A binder for the DUF2384 domain-containing protein from Duganella faces a chemically mixed surface. Helices present nonpolar side chains beside charged ones, while loops and both ends of the chain offer aromatic rings and exposed backbone. The problem is to cover the nonpolar parts while finding partners for the polar groups that give up water.

Target sequence: MCNDEDYRAARERTIKKMLNMCEWLTHDALVERIGQPWAEEAIVQWETEQRIFSIPSEDGKLYPRFQFDETMKPVLVIKDILALLAKDDSIAIAAWFIFKNGWIEKIVDGKIVSVAPMHALEDREAVLAAARNERGTHFA

Starting minibinder, 79 residues: MEVKSVKLLPPEGYKLYYLAEVDGKVYVLEVDLFGPPLTKKLFLYNPDDEDDLEEIKDKEEAKKIAKAILEYIKKEKSQ

Modelled complex:
Amino acid sequence: MCNDEDYRAARERTIKKMLNMCEWLTHDALVERIGQPWAEEAIVQWETEQRIFSIPSEDGKLYPRFQFDETMKPVLVIKDILALLAKDDSIAIAAWFIFKNGWIEKIVDGKIVSVAPMHALEDREAVLAAARNERGTHFA
Amino acid sequence: MEVKSVKLLPPEGYKLYYLAEVDGKVYVLEVDLFGPPLTKKLFLYNPDDEDDLEEIKDKEEAKKIAKAILEYIKKEKSQ
């Protein structure tokens, strides 16, 4: 697992796993789900302002559903998280949200378990703290 | 610095973990699969309690050990 091809294969397997771990919307599905005449322009604006993100796929962009609230507008904390993560790779951004994060913990059946950031977005302080820690401890 | 062994552990999420014996100590090297460059963390491993990991916060120390581990892996794979 030490050359570019080995890491690429592991990355591809992980991407396939992530696609099954939450709901993803194509651009057309997102437009339809919003159901408003302003949808297409808003999506462009939200991406430009980094209030939402998408990942590339063979069929175009995919948008994770968790970044939108019940009215299909961006969850406000997403912008702050994206700014703190400051990652250029949208797949890395998605992975951060979707996989369990050791900085975010819950007690479930008397045990402490890690929670994925996508499941904790209502806890603004916890998710922002986790995003800050993602940036501060790694080395190249 | 002498690397005696490196073992790839089962992956967790988007990360790879290597268990390595270096200069008589055992470490866990965590490699993040996403983002160039690949980012890493290094932990001192306690063989008596595998949940007891101590992160090595000195980045220069961690880089030296991680480099040795990764060079060992490259050499072993090229054989």

All structures and binding effects described here are predicted by computation, and none has been measured. Each mutant is made from the current lead, the best design so far, and compared with it. The starting design holds that role initially, although it cannot be placed reliably on the target.

## Mutant 1

E to M at position 30, L to V at position 33, F to W at position 34 and K to S at position 77 together score below the starting design. Neither sequence has a dependable binding geometry, so contacts cannot explain the difference. The mutations are discarded.

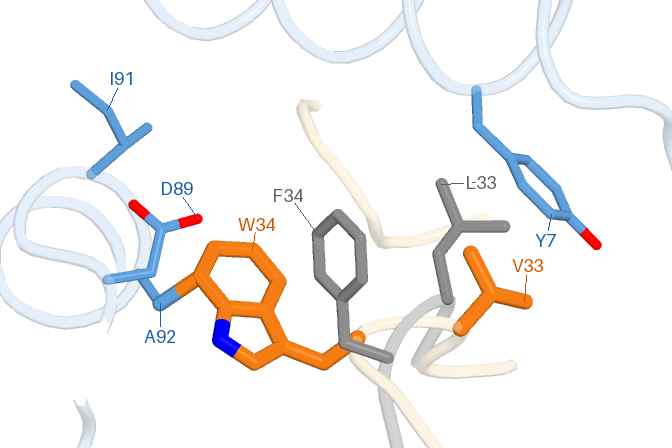
F to W at position 34 and L to V at position 33, with the old binder laid onto the new pose, old side chains gray, new ones orange, and target Y7, D89, I91 and A92 blue. Here and below, any dashes link polar atoms that lie close in one sampled model; some don't hold up in repeat predictions, and the text doesn't count them.

## Mutant 2

Combining E to Y at position 12, F to V at position 34, L to N at position 38 and K to R at position 41 is computed to be favorable, and this mutant becomes the current lead.

A defined interface now appears. In the binder's loops, Y12 lies against target K100, N101 and G102, hydrogen bonding to the G102 backbone and to S114. Binder V34 nestles among target T14, I15, I91 and A95, a largely nonpolar patch suited to valine, while its backbone bonds to R11. The backbone of binder N38 bonds to target Y7. From the binder's fourth strand, R41 bonds to the target's N133 backbone and rests against H138. No single mutation can be credited with the gain.

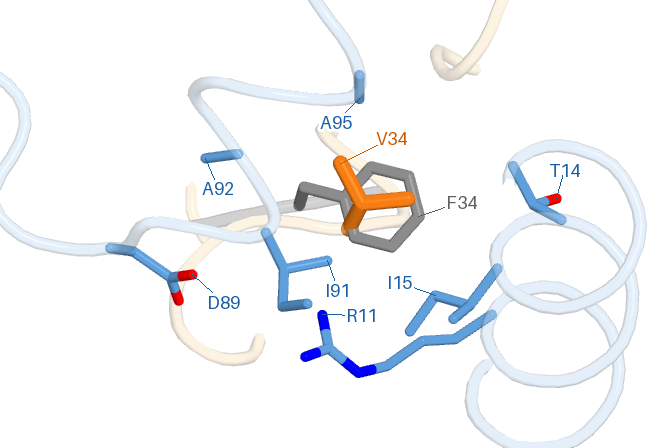
F to V at position 34, with target R11, T14, I15, I91 and A95.

## Mutant 3

K to E at position 74 leaves the score essentially unchanged. This helix position goes from grazing target C2 to fuller contact, but the charge reversal brings no evident benefit. The current lead keeps K74.

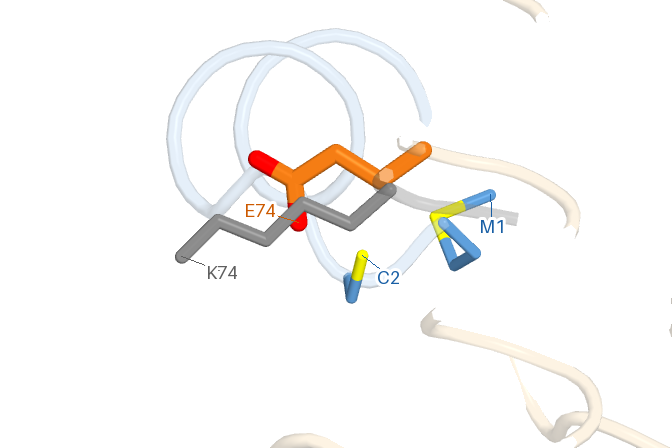
K to E at position 74, with target M1 and C2.

## Mutant 4

With G to V at position 13 and Y to N at position 14, the design comes out far behind in the prediction. In the current lead, loop residue G13 brushes target F99 and K100, while Y14 lies against target A95, W96 and F99 and hydrogen bonds to E134. The mutant has no reliable placement. Asparagine probably cannot replace the ring on this aromatic patch, though valine may also strain the loop.

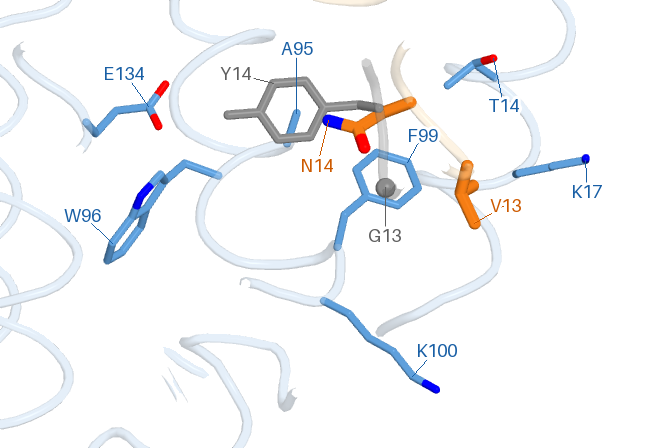
Y to N at position 14 and G to V at position 13, with target A95, W96, F99, K100 and E134.

## Mutant 5

A to I at position 62 underperforms in silico. The alanine, in the binder's helix, sits against target F139, and with isoleucine the complex becomes uncertain. A branched side chain plausibly fits poorly so near the ring.

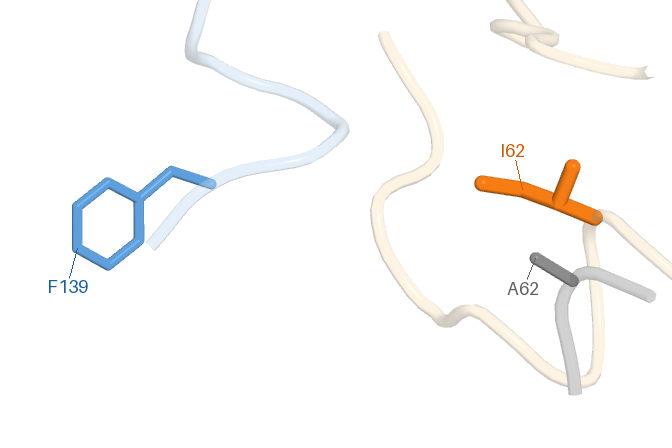
A to I at position 62, with target F139.

## Mutant 6

The pair L to V at position 19 and K to T at position 57 scores above the current lead, and both are carried forward. Position 19, on the second strand, has no persistent target contact before or after, and loop position 57 meets target T137 either way. Binder K40 loses a hydrogen bond to the target's A140 backbone. These contacts do not explain the gain.

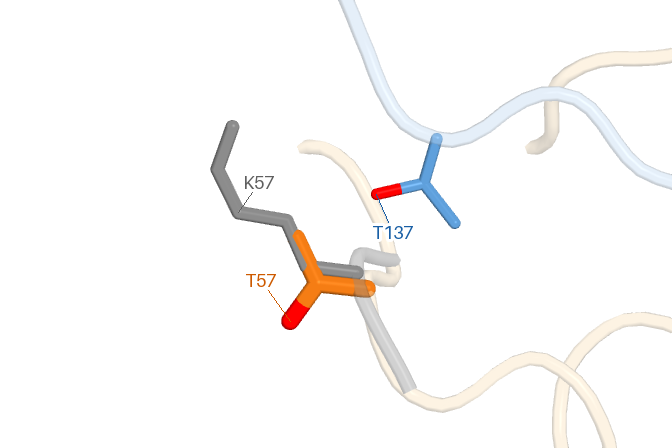
K to T at position 57, with target T137.

## Mutant 7

S to A at position 5 is computed to be about neutral and is not kept. Neither side chain engages the target steadily from this site on the first strand.

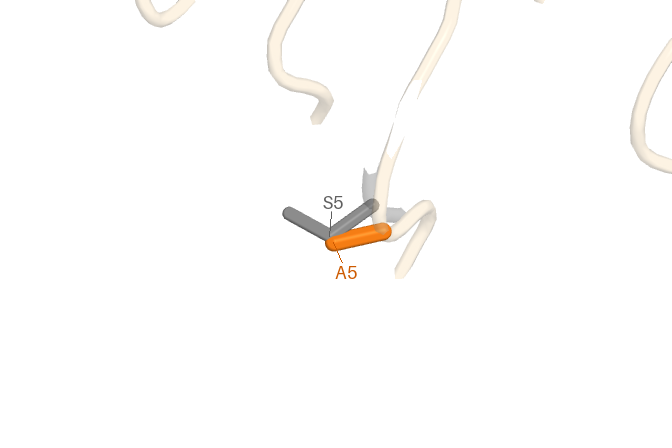
S to A at position 5, with no target residue near enough to draw.

## Mutant 8

Y to L at position 14 with G to S at position 35 is far inferior by the score. The current lead sets Y14 on the target's aromatic patch and bonds the G35 backbone to target R11, whereas the mutant cannot be positioned with confidence. Leucine is nonpolar but lacks the ring and hydroxyl, and serine may resist a turn that glycine allows. Either could be responsible.

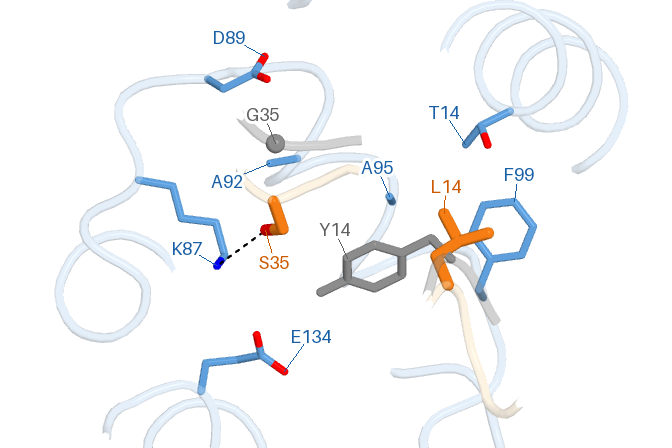
Y to L at position 14 and G to S at position 35, with target D89, A92, A95, F99 and E134.

## Mutant 9

Introducing Y to D at position 18 and A to H at position 66 is computed to be unfavorable. Binder Y18, on the second strand, hydrogen bonds to the target's M1 backbone, while the shorter aspartate makes no lasting contact. Helix position 66 still touches target F139, now joined by binder L29 and K59. However, binder K74 and K77 leave target C2, and G35 loses its bond to target R11. Extra contact around F139 apparently does not repay these losses.

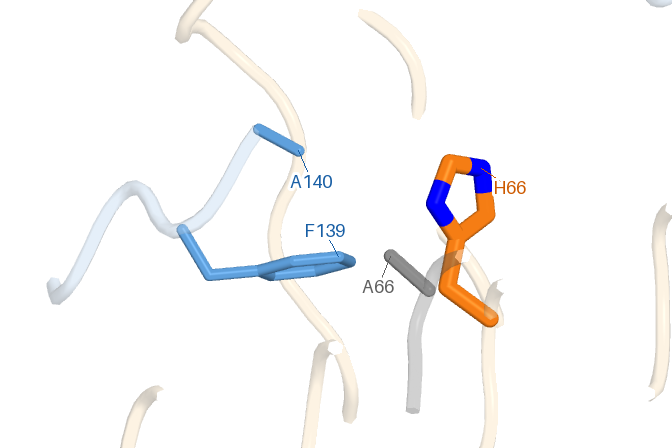
A to H at position 66, with target F139 and A140.

## Mutant 10

P to G at position 36 and R to K at position 41 together score far below the current lead. Glycine gives up the loop proline's contact with target D89. Binder R41 bonds to the backbone of target N133, E134 and R135, whereas lysine bonds only to R135, though it still meets H138. Binder N38 gains contacts with target H138 through A140, but V34, G35 and T39 lose theirs with target I15, R11 and H138, respectively. A looser loop and the loss of arginine's broad hydrogen-bonding group are both plausible causes.

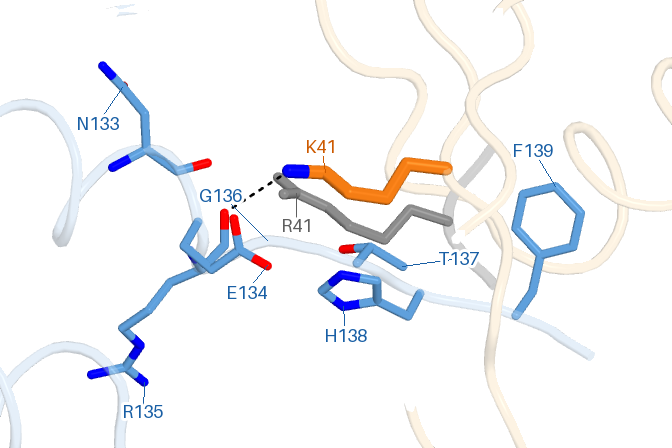
R to K at position 41, with target N133 through F139.

## Mutant 11

A to V at position 62 underperforms severely in silico. Contact with target F139 disappears here, as does the backbone bond between binder K40 and F139. Binder V34 and T39 also part from target I15 and H138. Valine is smaller than isoleucine yet costs more, so bulk alone is an incomplete explanation. Both branch next to the backbone, which may suit this helix site poorly.

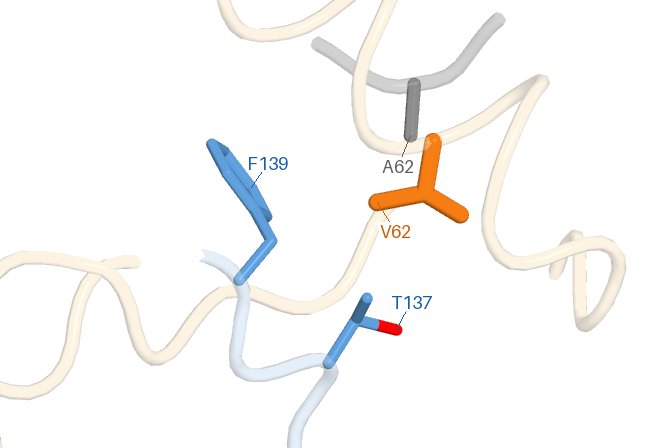
A to V at position 62, with target T137 and F139.

## Mutant 12

L to I at position 16 plus Y to F at position 18 comes out about level, and neither is kept. On the second strand, isoleucine preserves leucine's contact with target M1. Phenylalanine loses the hydrogen bond to the M1 backbone and only skims that residue, suggesting that the bond is dispensable.

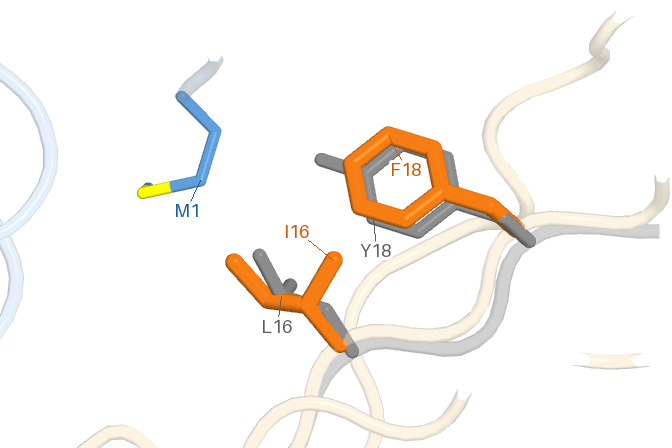
L to I at position 16 and Y to F at position 18, with target M1.

## Mutant 13

E to R at position 30 comes out far ahead in the prediction and gives the new current lead. The glutamate, on the third strand, has no stable target partner, but arginine forms a salt bridge with target E134. Binder K15 gives up its own bridge to E134, and V34 loses its contacts with target R11 and I15. The gain belongs to this one mutation, probably because a complementary charge replaces a like charge near E134.

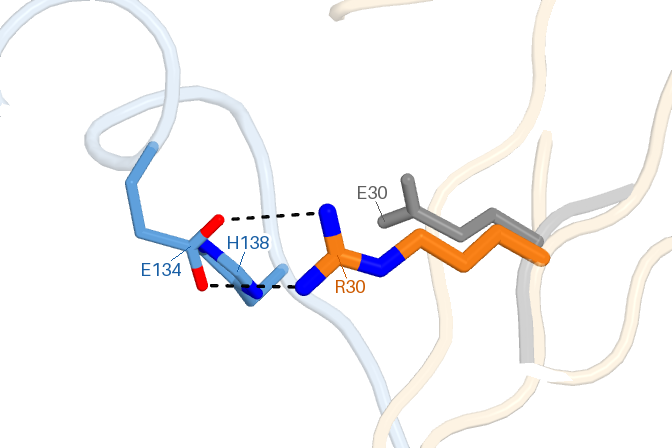
E to R at position 30, with target E134 and H138.

## Mutant 14

K to L at position 40 with K to E at position 63 is computed to be strongly unfavorable. Both sites, on the fourth strand and the helix, still touch target F139, and the backbone bond at position 40 survives. Elsewhere, binder N38 and K59 lose contact with target Y7 and T137, while binder L33, L70 and K77 gain interactions with target R11, M1 and D4. The contacts do not clearly explain so large a penalty, though lost positive charge may contribute.

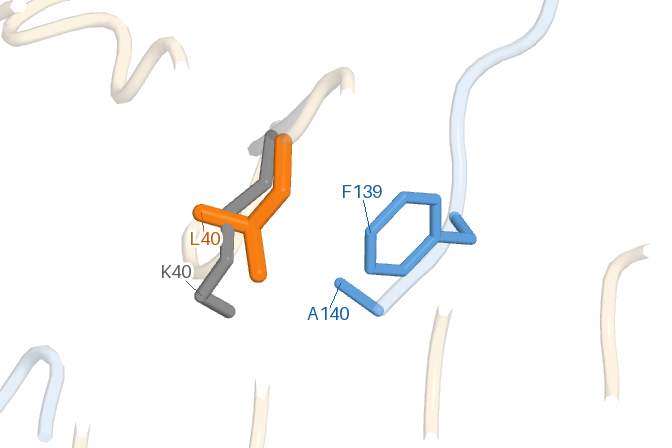
K to L at position 40, with target F139 and A140.

## Mutant 15

After L to Y at position 33 and N to K at position 38, the design scores far below the current lead. Binder L33 lies along a target helix at Y7, A10, R11 and T14, whereas tyrosine meets only M1 and A10. Binder K38 merely grazes target D4, F139 and A140. Backbone bonds to target Y7 vanish at binder positions 32 and 38, although G35 gains one. The larger side chains seem to unseat the loop.

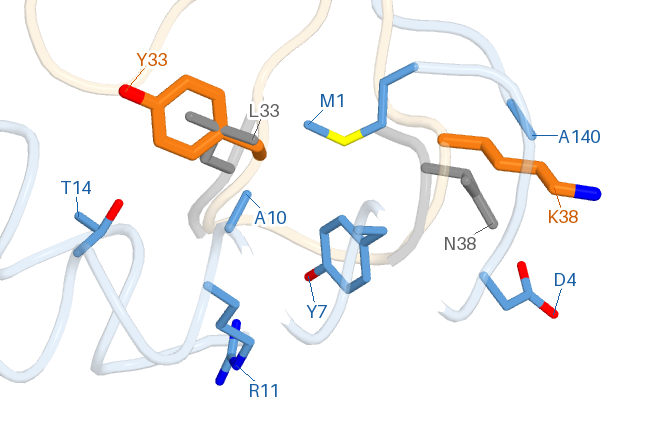
L to Y at position 33 and N to K at position 38, with target M1, D4, Y7, A10, R11, T14 and A140.

## Mutant 16

L to V at position 8 and L to V at position 16 make little difference to the score and are not kept. Both strand positions withdraw from target M1, which L8 only brushes and L16 touches more fully. These contacts appear to contribute little.

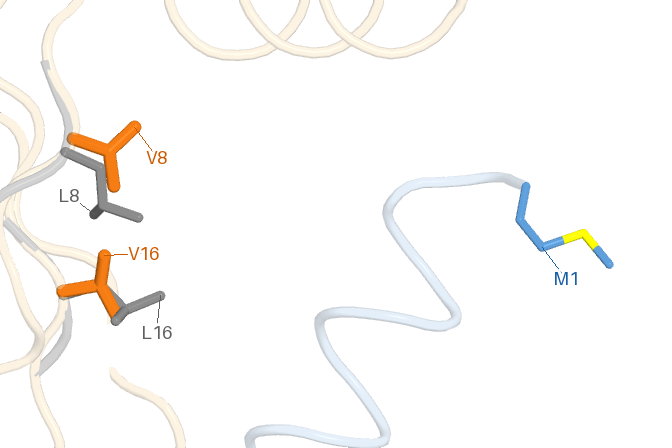
L to V at positions 16 and 8, with target M1.

## The resulting design

Mutant 13 is the overall best, scoring far above the starting design with a confidently predicted interface. It carries Y12, V34, N38 and R41 from mutant 2, V19 and T57 from mutant 6, and its own R30.

Final sequence: MEVKSVKLLPPYGYKLYYVAEVDGKVYVLRVDLVGPPNTKRLFLYNPDDEDDLEEITDKEEAKKIAKAILEYIKKEKSQ

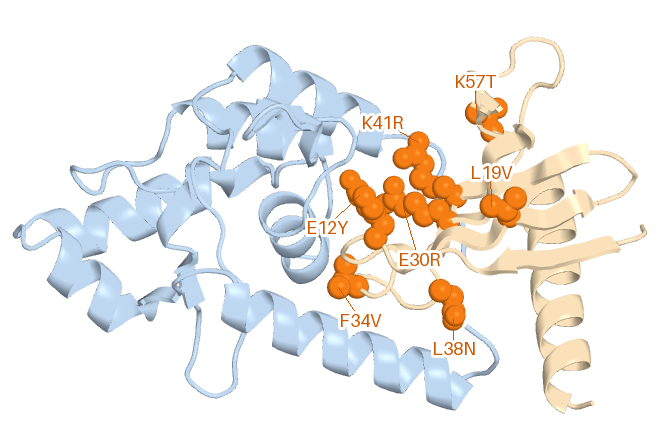
The whole final complex, with the target pale blue, the binder pale orange and side chains that differ from the start as orange spheres.

## What this target asks of a binder

The predictions most clearly favor arginine at binder position 30, opposite target E134, and alanine at position 62, against target F139. Around the target's C-terminal tail they also favor binder K40, R41, K63 and A66, although these are varied only in combinations.

With the same caveat, they favor tyrosines at binder positions 12 and 14, covering target K100 to G102 and the W96 and F99 patch. Against the target helices, the preferred binder loop has aliphatic L33 and V34, turn-forming G35 and P36, and small, polar N38.

Predicted binding is fairly indifferent to the changes tried at binder positions 5, 8, 16 and 74, and to removing the Y18 hydroxyl. The predictions argue against an acid at position 30 or a branched side chain at 62 and, less certainly, against removing the ring at 14, placing an acid at 18 or 63, or loosening or crowding the loop from 33 to 38.